Side-chain choices for a minibinder against a bacterial histidine kinase

The starting design is a 64-residue minibinder whose two helices lie along a mostly helical surface of a bacterial histidine kinase.

Target: MLRVLLVDNHAERAAPLTQLLSDAGYNVIGRLSDTANLHDAVSALQPDVVIIDTESPSRDTLEHLIVMNSNAPRPIVMFTHDGDRDKIREATKAGVSAYVVGGLAGDRLRPIMDAAIARFEEFKSLRLELNEANSKLSERKVVEKAKGLLMKQRGISEDEAYGMLRNMAMKQNIRLATLAEQVVQAAKLLF

Starting design: SREALEEQLKRLRETAAPFFANLDLLKEIYKNDKDILARVLRLEKRASAFFKANDAYLQYMIRQ

A model of the two together, with the target as the first chain:
């Protein structure tokens, strides 16, 4: 049962939306009247998804979403009546996974939510893997730089420099890239 | 709602472009490292499937 944090700035719509979510099989674990404390609520409650129900997203709302997504990214589904293109663009940049104009229909709630969550999780997975590949590139670059410094300083071959770096990293029980960074940083201090 | 879908499609394509540009760079850098190149190519295949499927879905929904 997915755990939902509901943000709703119209009290008269909170009960119908909460009932709609409950009927769809969602567990509403918290409710906020605005986004000012969103980051703290997400940290405390650990929801699976954040639903924002608002007539129009304010600049403050969008700024609060950016902060939340920097620290504890979650799928965000926004239900609104504001179809302004600039608002949609800014909400999408702020990390809104689905921006739905025209209110909620009960028979479409589940497909909308499932699609938004699935897209969020797959793109998160793709981004993490791309970041890992880029980190390996950075590690290789720093190791190559450390090898070059040792080759120059000691007058040794590339294979000998690599062997020295590996042996020193093993003796210190640290990663090769970590040692290479130390070698590069030490060289910067000498120049 | 059409406007919302069209903006989502635009953002999807704007997100895809730098993602694939980075993958193209990684393929060139790792072209001689068989193991890492294979990982980059698998990631490219997953990313291509993701962006293609979402692009097709949004286009379909816009026509409804």

Binder Phe19, Leu43 and Phe50 cover a hydrophobic strip formed by target Phe123, Leu126 and Leu130. The binder's first helix begins near target Ile88 and ends near target Leu137. All structures and binding effects here are computed predictions, not experimental results. Each variant is made from, and compared with, the best design so far, called the incumbent.

Q: What do the binder mutations E7V, R39Y and L43K do together?

A: Predicted binding is reduced. In the incumbent, Glu7 and Arg39 form salt bridges with target Arg85 and Glu132, while Leu43 rests against target Leu126, Glu129 and Leu130. The variant cannot be placed reliably, but losing those charge pairs or putting lysine among leucines could explain the loss.

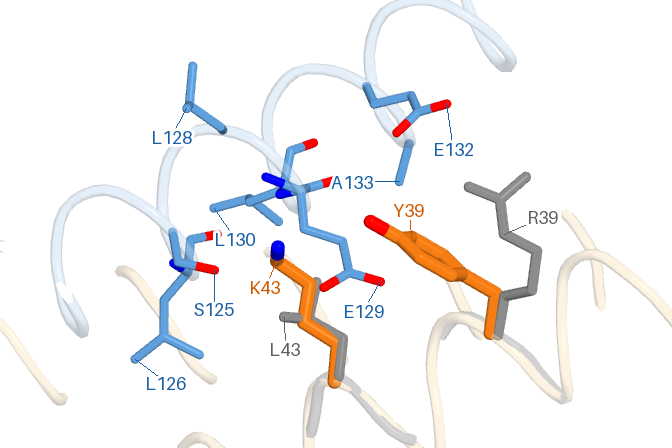
L43K and R39Y, overlaid on the earlier pose near target Leu126, Leu130 and Glu132, with old side chains gray, new ones orange and target residues blue. Dashes in these pictures mark polar contacts in a single prediction; the text goes by what most predictions agree on, which may be fewer bonds.

Q: How does the combination of R11D, R39E and F51K fare?

A: It scores below the incumbent, and its pose is uncertain. Glu39 may repel target Glu132, which Arg39 attracts, and lysine probably replaces Phe51 poorly against target Phe123. The effect of changing Arg11, beside target Thr92, cannot be separated from these.

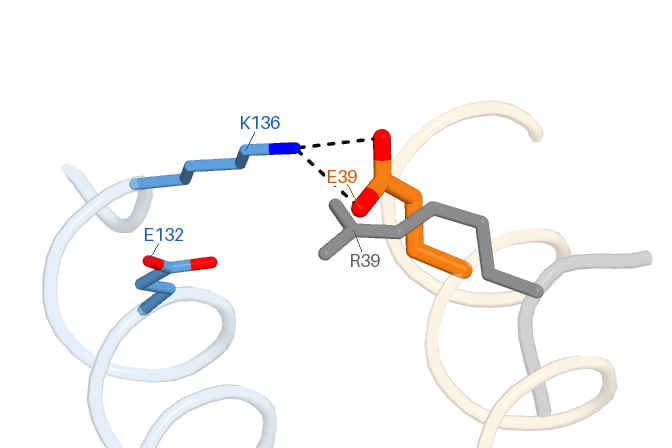
R39E beside target Glu132 and Lys136.

Q: What happens with R11L alone?

A: Predicted binding is greatly improved, and this variant becomes the incumbent. Arg11 touches only target Thr92, whereas leucine also reaches Ile88 and Arg89. Binder Glu7 and Glu14 gain salt bridges to that arginine too. A hydrophobic side chain plausibly suits this patch better than another positive charge.

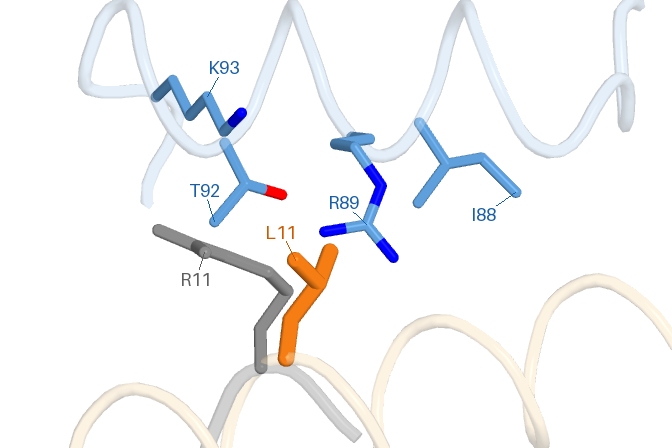
R11L among target Ile88, Arg89 and Thr92.

Q: What follows from Q8M, K10Q and R46V?

A: A large predicted loss follows, with no dependable pose. Arg46 forms salt bridges with target Glu122 and Glu129 and a hydrogen bond with Ser125, none of which valine can supply. That is a likely cause, although Gln8's bond to the backbone of target Tyr99 is also at stake.

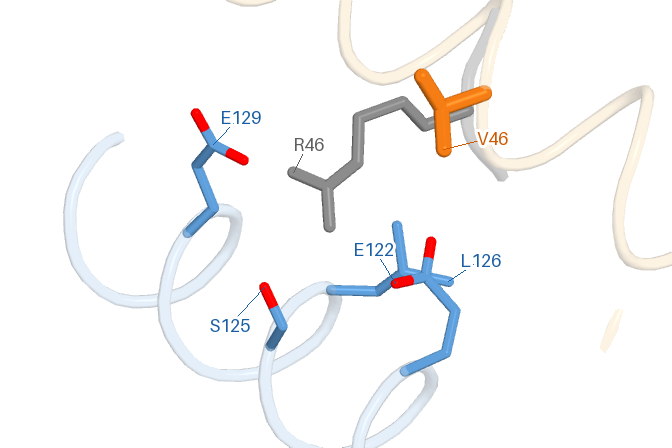
R46V, overlaid on the earlier pose near target Glu122, Ser125 and Glu129.

Q: How does F19M compare?

A: It scores far below the incumbent. Phe19 spans target Phe123, Leu126, Arg127 and Leu130, while methionine keeps only Phe123 and Leu130. Hydrophobicity alone seems insufficient without the breadth of a ring.

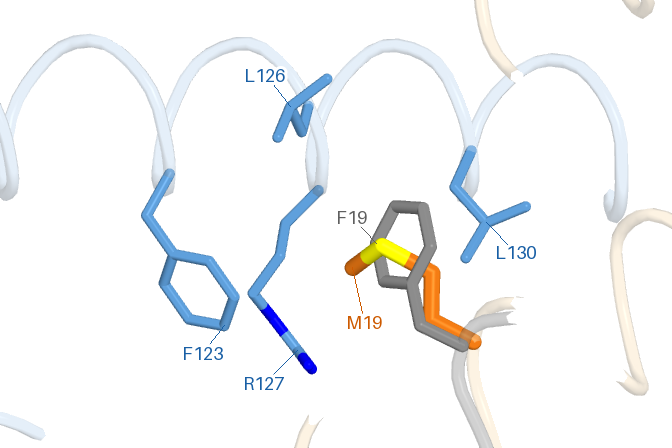
F19M against target Phe123, Leu126, Arg127 and Leu130.

Q: What is the effect of L25Y?

A: It is predicted to be helpful and is carried forward. Leu25 has no lasting target contact, but tyrosine reaches target Leu137, probably extending the covered surface. Nearby, binder Leu26 gains contact with target Asn134.

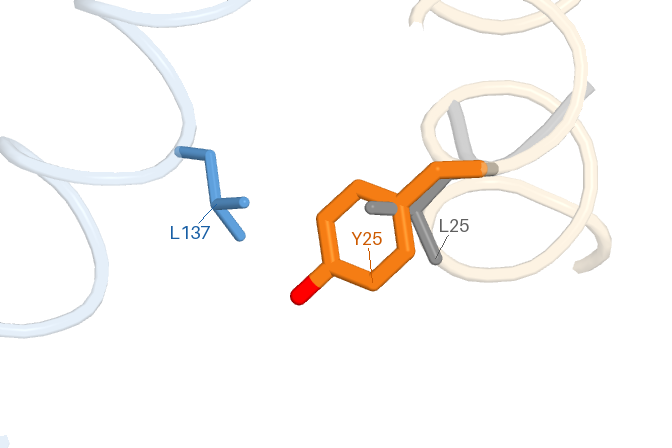
L25Y beside target Leu137.

Q: What does Q8V do?

A: Predicted binding is sharply reduced. Gln8 grazes target Ile88 and Tyr99, valine grazes only Ile88, and binder Leu26 loses contact with target Ala133. These small changes do not readily explain so large a loss.

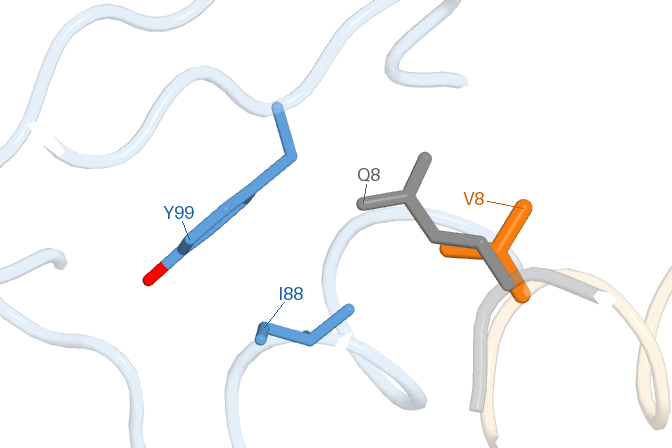
Q8V near target Ile88 and Tyr99.

Q: How does E7F fare?

A: It brings a predicted gain and joins the incumbent. The salt bridge from Glu7 to target Arg89 goes, but the ring lies against target Arg85, Ile88 and Arg89, and binder Ala4 now meets target Val101. Arginine offers a flat charged group and a hydrocarbon stem, both plausible partners for an aromatic ring.

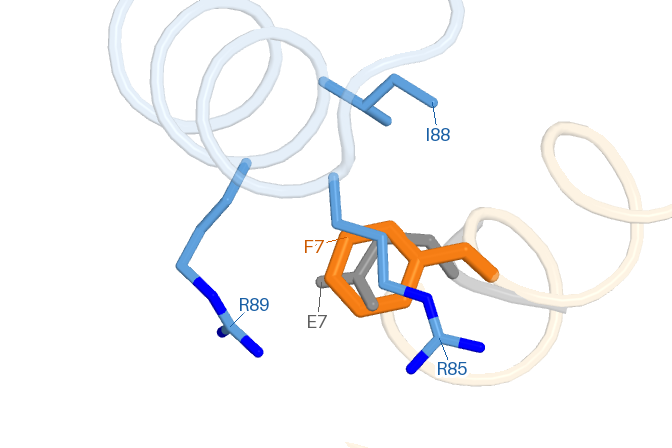
E7F among target Arg85, Ile88 and Arg89.

Q: What happens with A4E?

A: It is predicted to be very harmful. Both side chains touch target Val101, but glutamate brings a charge to that nonpolar surface, probably at a cost in shed water. Binder Gln8 also loses target Ile88, and Asn54 loses its hydrogen bond to target Arg119.

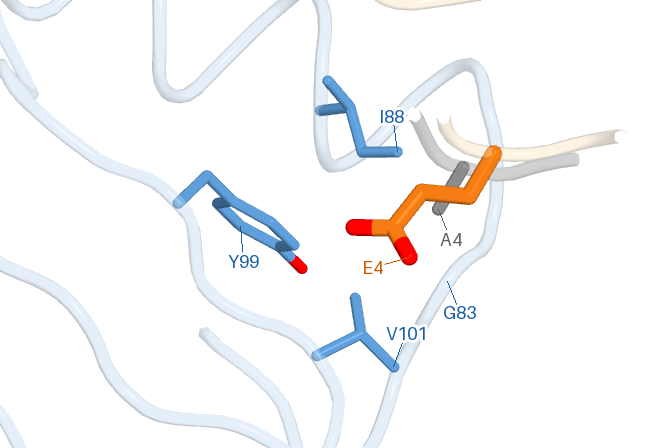
A4E near target Ile88, Tyr99 and Val101.

Q: What is the effect of F7P?

A: It is predicted to diminish binding greatly. Proline retains target Ile88 and Arg89 but loses Arg85, and binder Gln8 and Leu11 both lose contact with Ile88. Lacking a backbone amide hydrogen, proline may also distort the helix.

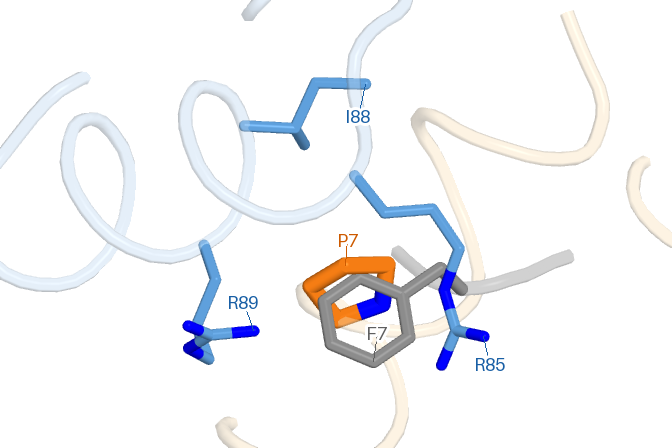
F7P beside target Arg85, Ile88 and Arg89.

Q: How does I36L compare?

A: Predicted binding is essentially unchanged, so Ile36 stays. Leucine sits against target Lys136, which isoleucine only brushes, but the closer contact apparently adds little.

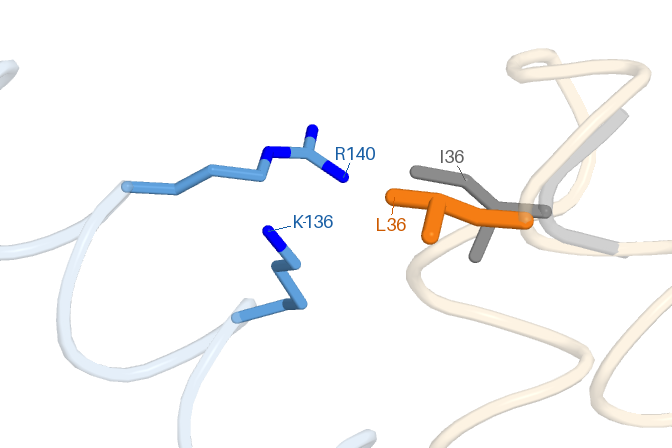
I36L near target Lys136 and Arg140.

Q: What do Y30F, I36M and L58F do together?

A: They are predicted to boost binding, and all are kept. Phe30 gives up tyrosine's hydrogen bond to the backbone of target Leu137 and its contact with Arg140, resting on Lys136 and Leu137. Met36 reaches target Ala133 and Lys136. Phe58 meets target Arg119, where Leu58 has no steady partner. Broader packing is a reasonable explanation, though no single mutation can take the credit.

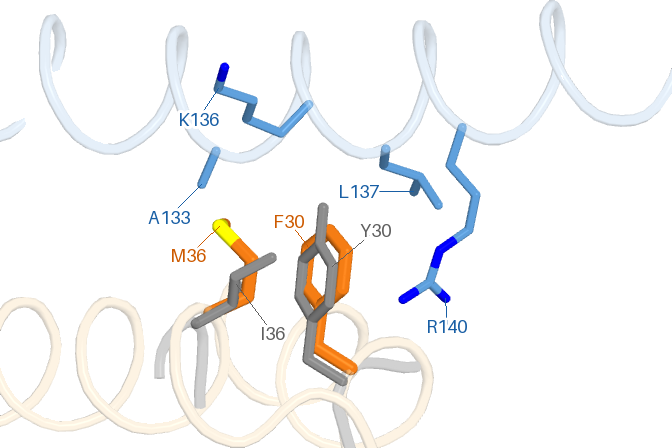
Y30F and I36M among target Ala133, Lys136, Leu137 and Arg140.

Q: What does N22Q do?

A: It is predicted to be harmless but no help, so the incumbent stands. Both amides touch target Leu130 and hydrogen-bond to Asn134, suggesting that either length serves.

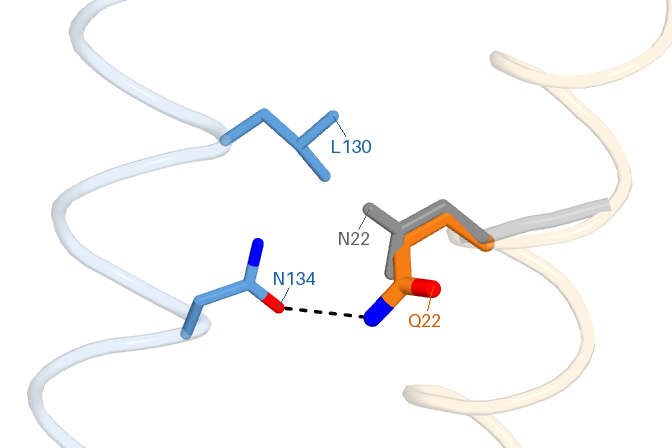
N22Q beside target Leu130 and Asn134.

Q: What follows from F7Q, K10A and M36E?

A: Predicted binding is reduced. Ala10 removes a positive charge near target Arg89, and Glu36 forms a salt bridge with target Lys136. However, position 7 loses target Arg89 and position 36 loses target Ala133. The lost packing may outweigh the better charge pairing.

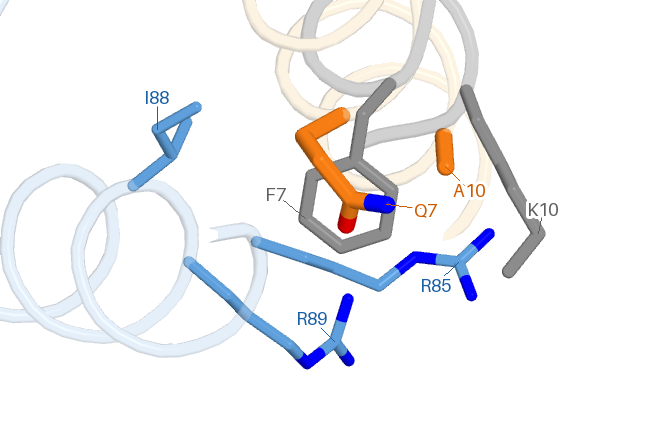
F7Q and K10A near target Arg85, Ile88 and Arg89.

Q: How does L11V fare?

A: It scores below the incumbent. Leu11 contacts target Ile88 and Arg89, while valine touches only Thr92. Valine is shorter and less favorable in helices, and either property could matter.

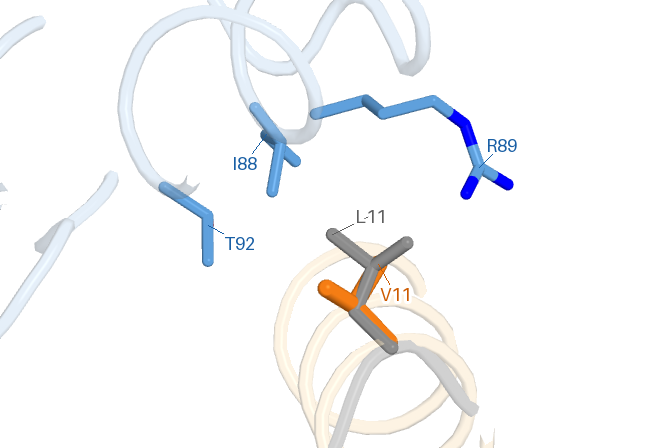
L11V among target Ile88, Arg89 and Thr92.

Q: What happens with S1V, N54W and F58D?

A: The result is a large predicted loss. Val1 makes fuller contact with target Val101 than serine does, but Trp54 lacks asparagine's hydrogen bond to target Arg119, and Asp58 loses the ring's contact with that residue. A weaker hold on the arginine is a plausible cause, though the mutations are not isolated.

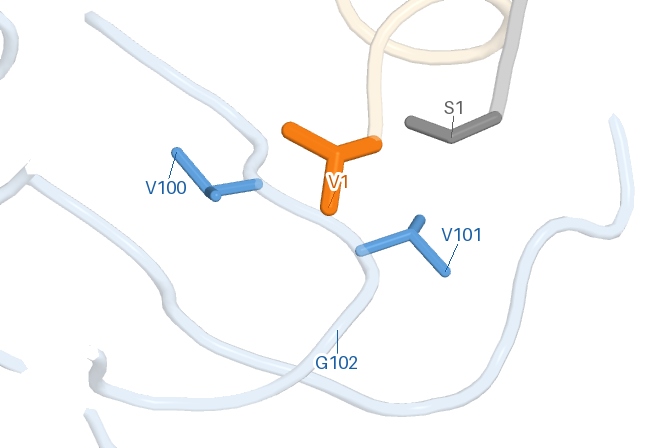
S1V beside target Val100, Val101 and Gly102.

Q: How does the variant with F19W, Y60Q and Q64D compare?

A: Predicted binding is about unchanged, and the incumbent remains. Trp19 covers the same target residues as phenylalanine, position 60 still has no steady partner, and Asp64 gains a salt bridge to target Arg108. Binder Thr15, Leu23 and Ala47 lose their contacts with the hydrophobic strip, so gains and losses may cancel.

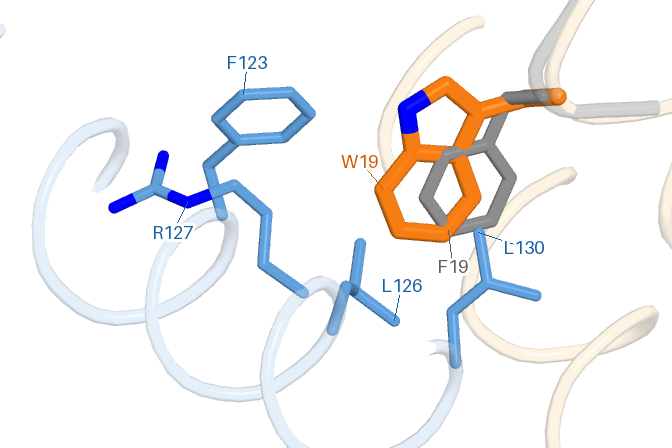
F19W against target Phe123, Leu126, Arg127 and Leu130.

Q: What do L11K, F58K and M61R do together?

A: They are predicted to diminish binding severely, and no reliable pose emerges. In the incumbent, Leu11 lies against target Ile88 and Arg89, Phe58 meets target Arg119, and Met61 skims target Ile112. Positive charges here probably sacrifice packing and repel the arginines.

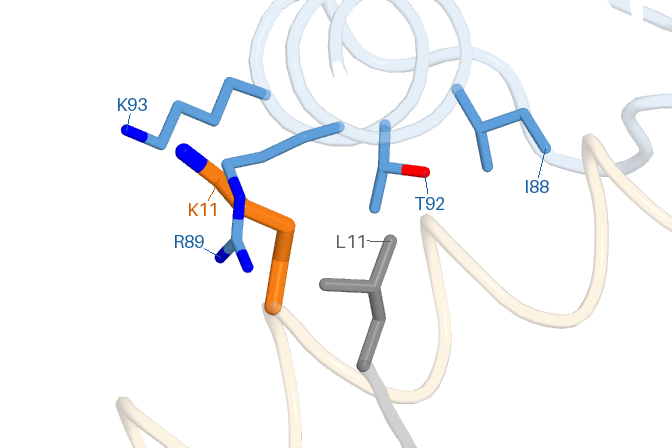
L11K, overlaid on the earlier pose near target Ile88, Arg89 and Thr92.

The best design overall carries E7F, R11L, L25Y, Y30F, I36M and L58F. It scores far above the start in predicted binding, and its interface is modelled with confidence.

Final design: SREALEFQLKLLRETAAPFFANLDYLKEIFKNDKDMLARVLRLEKRASAFFKANDAYFQYMIRQ

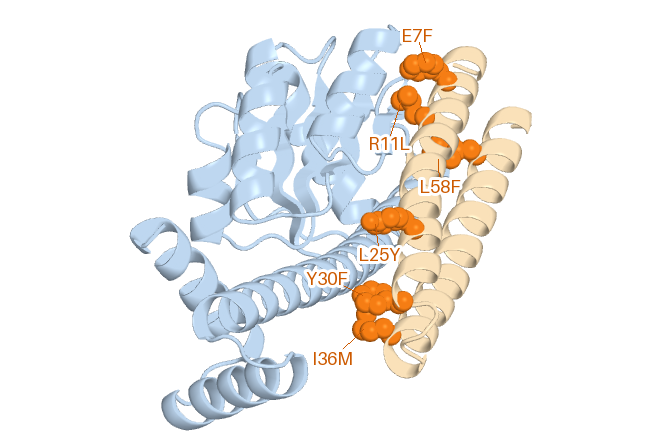
The final complex, with the target pale blue, the binder pale orange and side chains that differ from the start as orange spheres.

The predictions favor broad nonpolar coverage of this target. At the center, binder Phe19, Leu43, Phe50 and Phe51 cover the strip from target Phe123 to Leu130, with an aromatic ring preferred at position 19. Around target Ile88 and Arg89, they favor phenylalanine at binder position 7 and leucine at 11, with a small alanine at 4 facing target Val101. At the other end, binder Tyr25, Phe30 and Met36 cover the area around target Lys136 and Leu137, although the last two are supported only jointly with Phe58.

The favored designs also keep particular polar partners: binder Gln8 with the backbone of target Tyr99, an amide at 22 with target Asn134, Arg46 with target Glu122 and Ser125, and Asn54 with target Arg119, against which Phe58 also lies. The predictions argue against charge at binder positions 4 and 11, proline at 7, valine at 8 or 11, and methionine at 19. Less directly, the combined variants warn against replacing the nonpolar side chains at 36, 43, 51 and 58 with charged ones, even where a salt bridge is available.